# Reading binder edits against Golgi-associated plant pathogenesis-related protein 1

The target is Golgi-associated plant pathogenesis-related protein 1 from scallops (Pectinidae), possibly just one domain of it.

Target sequence: MGCGSSQTESRAPAPQTSETPRAVENNNKQKEEVKKEAAVSEEDIKQQKFREEVLASHNKYRAKHGAESLTQAADLDLIAQNWADHLVKNDIFEHSSTEYGENLWGGGPNATGKEVTEAHYSEIKHYNFANGGFSMETGHFTQVVWKGSKELGTGYARNNNGMSVVCCNYRPAGNMQGSFATQVSPP

Starting minibinder: MSDEEEILLLLAEAKIEADRGNAEAVIRRFDRIRKLVHRVGDERFAKMYEQGLKEAYSKNGLPFQI

The two are predicted to dock like this:
Amino acid sequence: MGCGSSQTESRAPAPQTSETPRAVENNNKQKEEVKKEAAVSEEDIKQQKFREEVLASHNKYRAKHGAESLTQAADLDLIAQNWADHLVKNDIFEHSSTEYGENLWGGGPNATGKEVTEAHYSEIKHYNFANGGFSMETGHFTQVVWKGSKELGTGYARNNNGMSVVCCNYRPAGNMQGSFATQVSPP
Amino acid sequence: MSDEEEILLLLAEAKIEADRGNAEAVIRRFDRIRKLVHRVGDERFAKMYEQGLKEAYSKNGLPFQI
């Protein structure tokens, strides 16, 4: 029903003689909080599962390359989510201006965290470990396995046209010139 | 021609091929564009590449990344 609880309220709050306005509002707040909590929990569960899948996939590949596991960072999740939302909302695809490492993925509506991470990691087939360095063909792979990166944030957004965008942010940033030989080990 | 001129030409060609649904021709042009954009190192061309990639690849059902 409409903007639900927020519109229904609120507020013909003339005090009733048998109940205080505070008691009436408390009852409405309890109902609204239950609905809000349930809706947030369902969406939070879906987003958390996606973030966990991306993190687990990263850490699977990182272990093969002798890199320590990344940990989820809630502030990076928010940053990555805000950027993914921005890209979808404005129908654009470009890097943010943050200081963090950043891998972006775009594609169909049913992207999984495993698929996205695999797409970034698959650039390993183009990487020359004997003469490592940055290239646009391998930069997503090297960021995934960058030993110096410690934290991961993940955002996922989808528009009404079926396009999905995934943003991964890394702290500290990887792909630092001059550091590839020490930061990116062969599997 | 200059790298910048070649990028602009390839972006235009890739748009035509994307409109035709020729995903292989789109990919080949973007493989070349990517190398040129890296060599040029200019933010304007990087942004043109990123937007062009999204438009051409999404039209052809291809995943893309930057």

The target's site combines strand residues, including L104 to G106, with helical residues such as H120 and H140 and the loop segments D91 to H95 and F134 to E137.

Every structure and binding effect here is predicted by computation, without experimental measurement. Edits are to the binder, and each variant is compared with the incumbent, the best design so far.

## 1. E50D and F64M

What happens with E50D in helix 3 and F64M in the C-terminal strand?

Prediction: The pair is strongly disfavored by the calculation. Binder F64 normally lies against target F93 and G106, sharing a backbone hydrogen bond with G106, while E50 only grazes target F93 to H95. The variant has no reliable placement. Losing the aromatic ring may matter, but the edits are not separated.

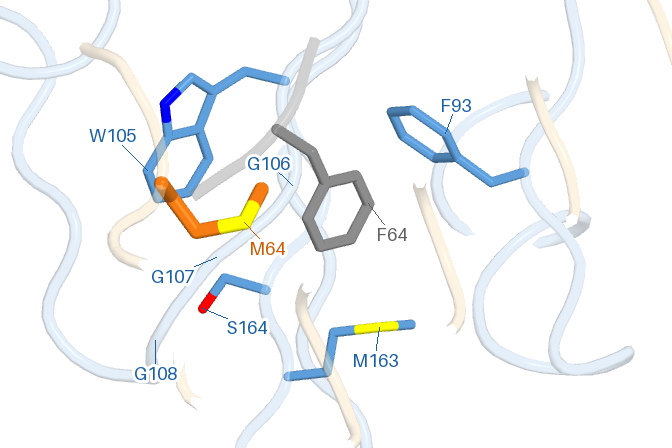
F64M overlaid on the incumbent's pose near target F93 and G106, with the old side chain gray, the new one orange and target residues blue. Dashes in these pictures mark polar contacts in a single prediction; the discussion ignores those that don't recur across predictions.

## 2. P63N and F64M

How does F64M fare alongside P63N, in the preceding loop?

Prediction: The modelled interaction gets much weaker, and docking becomes uncertain. Binder P63 rests against target W105. Asparagine is more polar and flexible, which could loosen the entry to the strand, although F64M alone might explain the result.

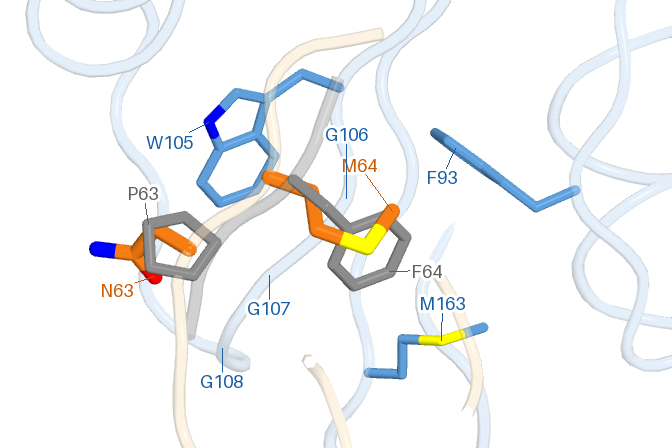
P63N and F64M overlaid on the incumbent's pose near target F93, W105 and G106.

## 3. R34M

What does R34M do in helix 2?

Prediction: It is predicted to be very harmful. Binder R34 leans on target M136, whereas the variant finds no dependable pose. Methionine could offer similar nonpolar contact, so arginine's charge may matter, perhaps because target E137 is nearby.

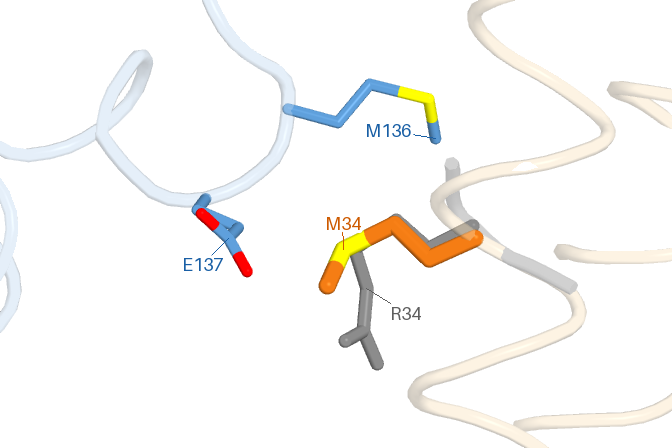
R34M beside target M136 and E137.

## 4. F64Y

What follows from adding a hydroxyl through F64Y?

Prediction: The modelled interaction gets weaker. Binder Y64 keeps the contacts with target F93 and G106, including the backbone hydrogen bond. Contacts therefore do not explain the decline, though the hydroxyl may be awkward to accommodate.

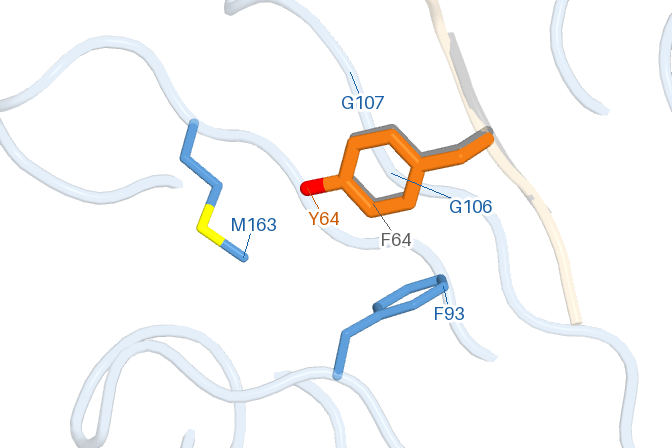
F64Y beside target F93 and G106.

## 5. F64L and I66V

How does the strand respond to F64L with I66V?

Prediction: The calculation strongly disfavors the combination. Binder I66 nestles among target F93, E94, H95 and L104, its backbone hydrogen-bonding to L104 and H140. Both edits shrink nonpolar side chains around F93, which may explain why no trustworthy pose emerges.

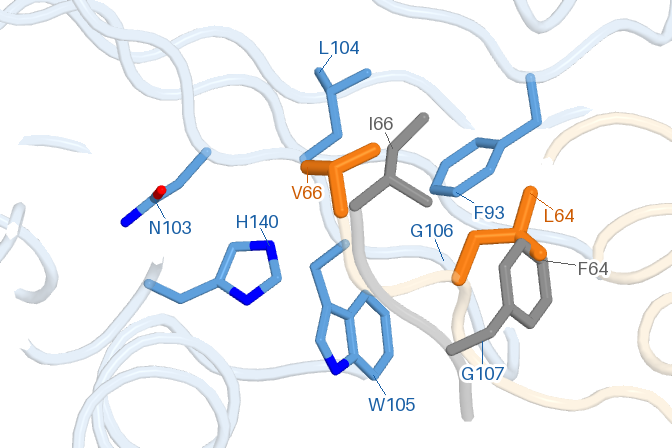
F64L and I66V overlaid on the incumbent's pose near target F93, L104 and G106.

## 6. F64M and Q65F

What if the strand takes F64M and Q65F?

Prediction: Together they are predicted to be very harmful, leaving the binder's placement unresolved. Binder Q65 touches target A119, H120 and H140 and hydrogen-bonds to E123 and the A119 backbone. Phenylalanine cannot make those bonds, but F64M again clouds the attribution.

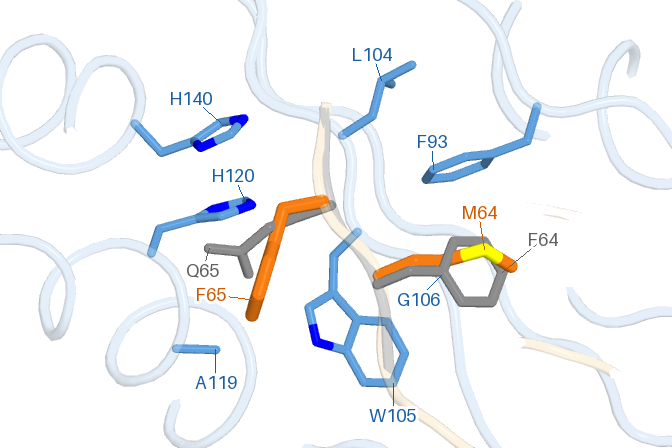
F64M and Q65F near target F93, A119, H120 and H140.

## 7. I66T

What is the effect of I66T at the C-terminus?

Prediction: The modelled interaction becomes far weaker, with no convincing docking. Threonine keeps isoleucine's branching but is smaller and polar, probably a poor match for the nonpolar surfaces of target F93 and L104.

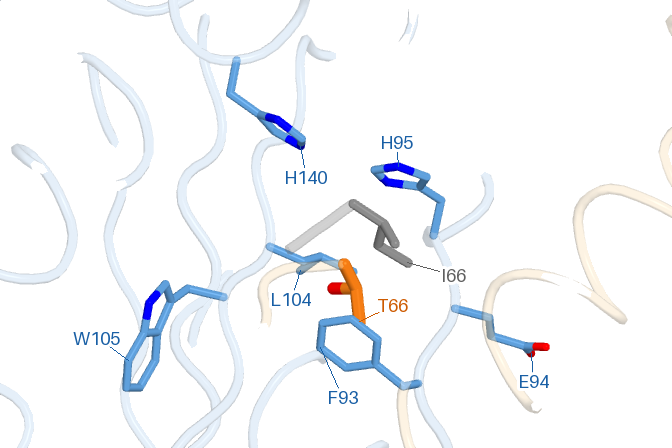
I66T overlaid on the incumbent's pose near target F93, H95 and L104.

## 8. R34N and K47R

How do R34N in helix 2 and K47R in helix 3 perform?

Prediction: They are disfavored by the calculation. Binder N34 still touches target M136, and R47 forms a salt bridge with target E94, which K47 only brushed. However, binder Y49 loses contact with M136. An added salt bridge does not guarantee a better design.

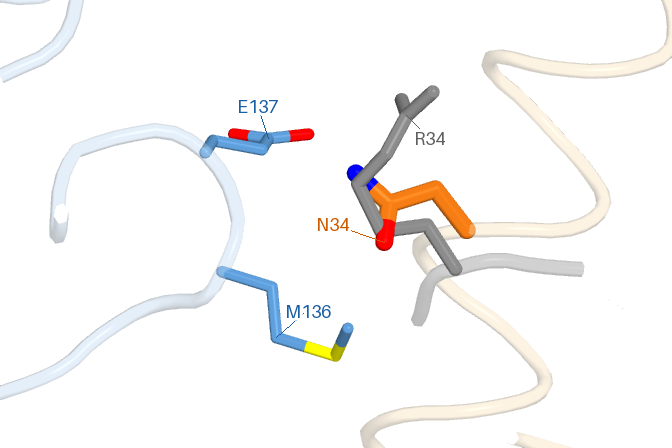
R34N beside target M136 and E137.

## 9. H38E and D42N

What comes of H38E in helix 2 with D42N in the following loop?

Prediction: The pair is predicted to be helpful and becomes the incumbent. Binder H38 touched target F134 and M136; E38 meets S135 and M136 and hydrogen-bonds to the M136 backbone. Glutamate is a good acceptor, so that bond plausibly contributes. Position 42 has no lasting target contact before or after, but its share cannot be excluded.

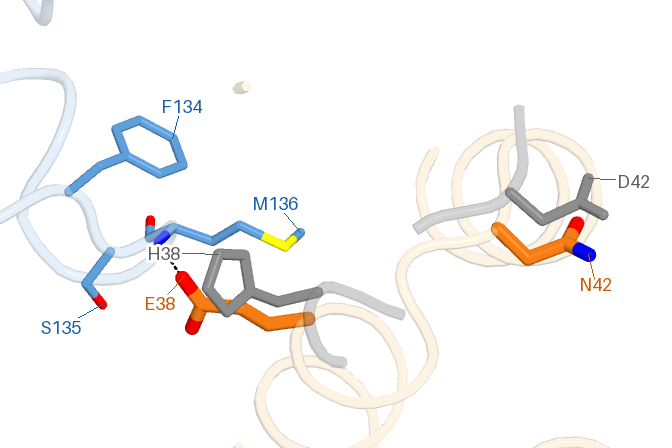
H38E and D42N, with target F134, S135 and M136.

## 10. E50I and I66V

What happens when E50I in helix 3 accompanies I66V?

Prediction: The edits are predicted to be harmless, with no clear gain, so the incumbent stays. Binder I50 settles against target F93. V66 loses contact with target E94 but retains its other partners and adds a backbone hydrogen bond to H95. Binder R34 also gains a salt bridge with target E137. Valine is tolerable here, which points toward F64L in variant 5, although the backgrounds differ.

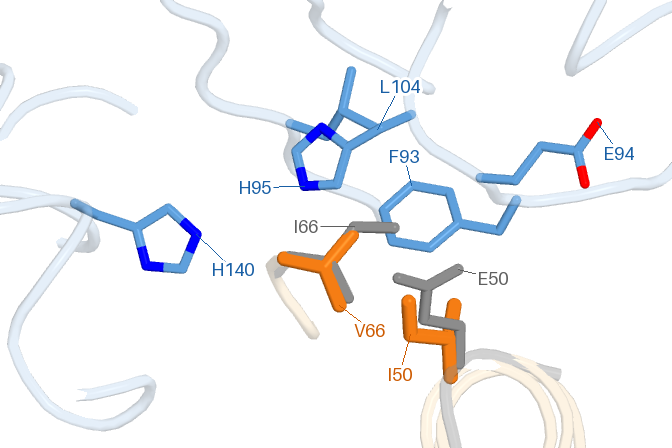
E50I and I66V near target F93, H95 and L104.

## 11. E50L and K54Q

How does helix 3 take E50L and K54Q?

Prediction: The modelled interaction weakens sharply, and the pose is no longer reliable. Binder K54 lies along target D91, I92, F93 and M163, forming a salt bridge with D91 and a hydrogen bond to its backbone. Neutral glutamine cannot supply that bridge, a likely cost, though E50L may contribute.

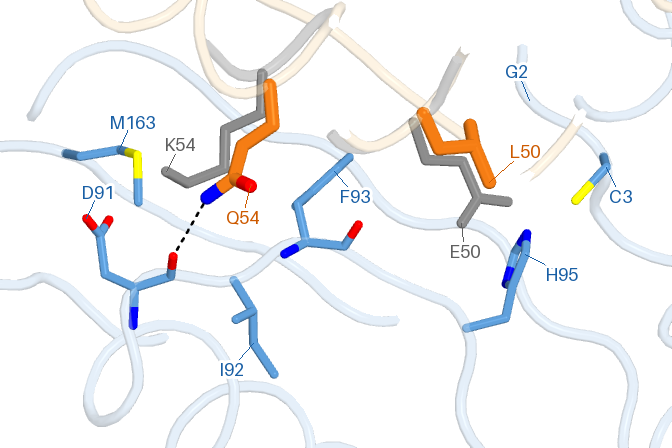
E50L and K54Q near target D91, I92, F93 and M163.

## 12. A23P

What does A23P do in helix 2?

Prediction: It is favored by the calculation and joins H38E and D42N in the incumbent. Neither alanine nor proline here makes sustained contact with the target, so the interface offers no explanation. Proline may help by restricting the binder's backbone.

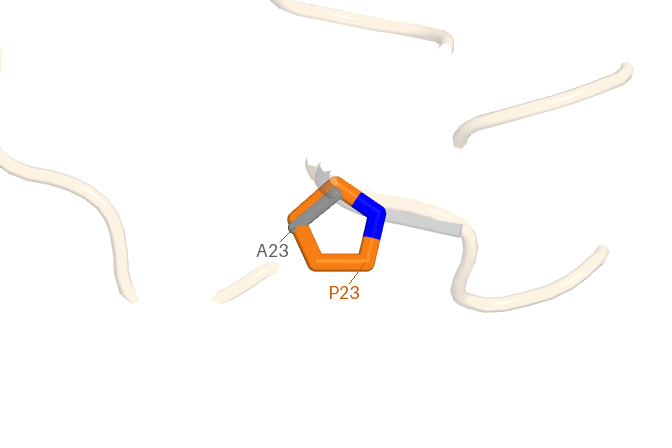
A23P, with no target residue close enough to draw.

## 13. K54T and Q65M

What results from K54T in helix 3 and Q65M in the strand?

Prediction: The combination is predicted to be harmful. Binder T54 retains only target F93, losing both polar links to D91. M65 touches target W105, A119, H120 and E123 but lacks glutamine's hydrogen bonds. The new packing apparently cannot offset the losses at these positions.

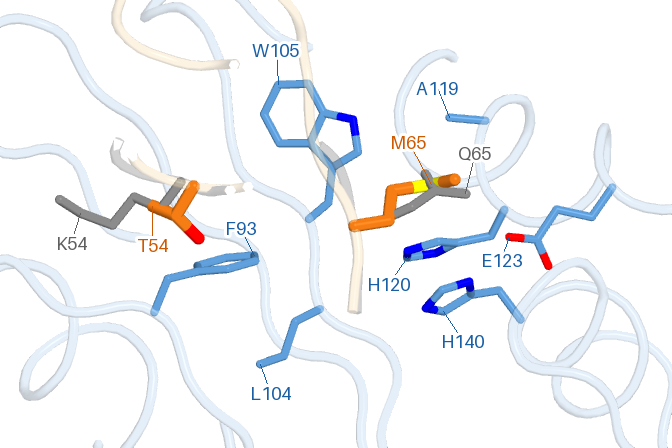
K54T and Q65M near target F93, W105, A119 and E123.

## 14. R34M

How does R34M fare in the current incumbent?

Prediction: Again the calculation strongly disfavors it. Arginine's contact with target M136 gives way to an uncertain placement, so the preference holds in both backgrounds.

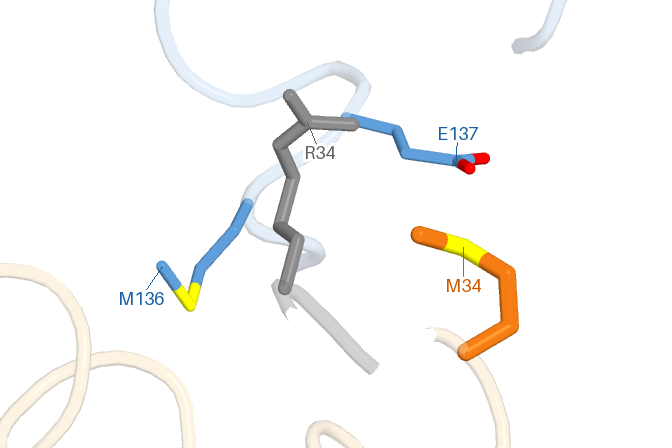
R34M overlaid on the incumbent's pose near target M136 and E137.

## 15. S2T and Y57H

What follows from S2T near the N-terminus and Y57H in helix 3?

Prediction: The modelled interaction gets much weaker. Neither position holds a steady target contact in either design, and binder E38 even gains a hydrogen bond to target S135. Contacts leave this unexplained; an effect on the binder's own fold is possible.

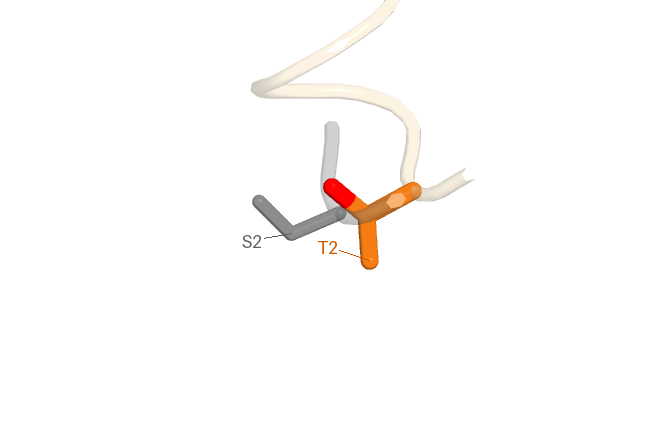
S2T, with no target residue close enough to draw.

## What this target wants

The best design is variant 12, carrying A23P, H38E and D42N. Its modelled interaction is far stronger than the starting design's, and its interface is confidently predicted.

Final sequence: MSDEEEILLLLAEAKIEADRGNPEAVIRRFDRIRKLVERVGNERFAKMYEQGLKEAYSKNGLPFQI

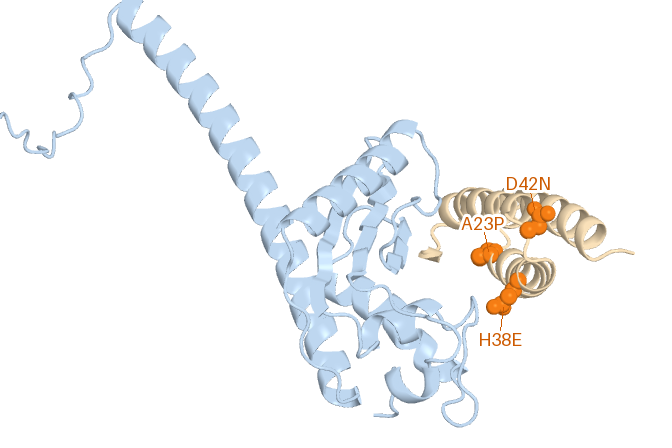
The final complex, with the target pale blue, the binder pale orange and side chains that differ from the start as orange spheres.

The predictions favor a C-terminal binder strand hydrogen-bonded to target L104 and G106. It is served by P63 against target W105, phenylalanine at 64 against F93, glutamine at 65 bonding to A119 and E123, and nonpolar isoleucine at 66, where valine is tolerated alongside E50I.

From the helices, they favor positively charged K54 beside target D91, and binder R34, V37, E38 and Y49 around target M136, with E38 bonding to its backbone. Away from the interface, they favor proline at 23.

The clearest edits to avoid are R34M, F64Y and I66T, each disfavored alone. Replacing K54 or Q65, or putting methionine or leucine at 64, is also disfavored, but only on evidence from paired edits. The same caution covers S2T with Y57H, despite their lack of steady target contacts.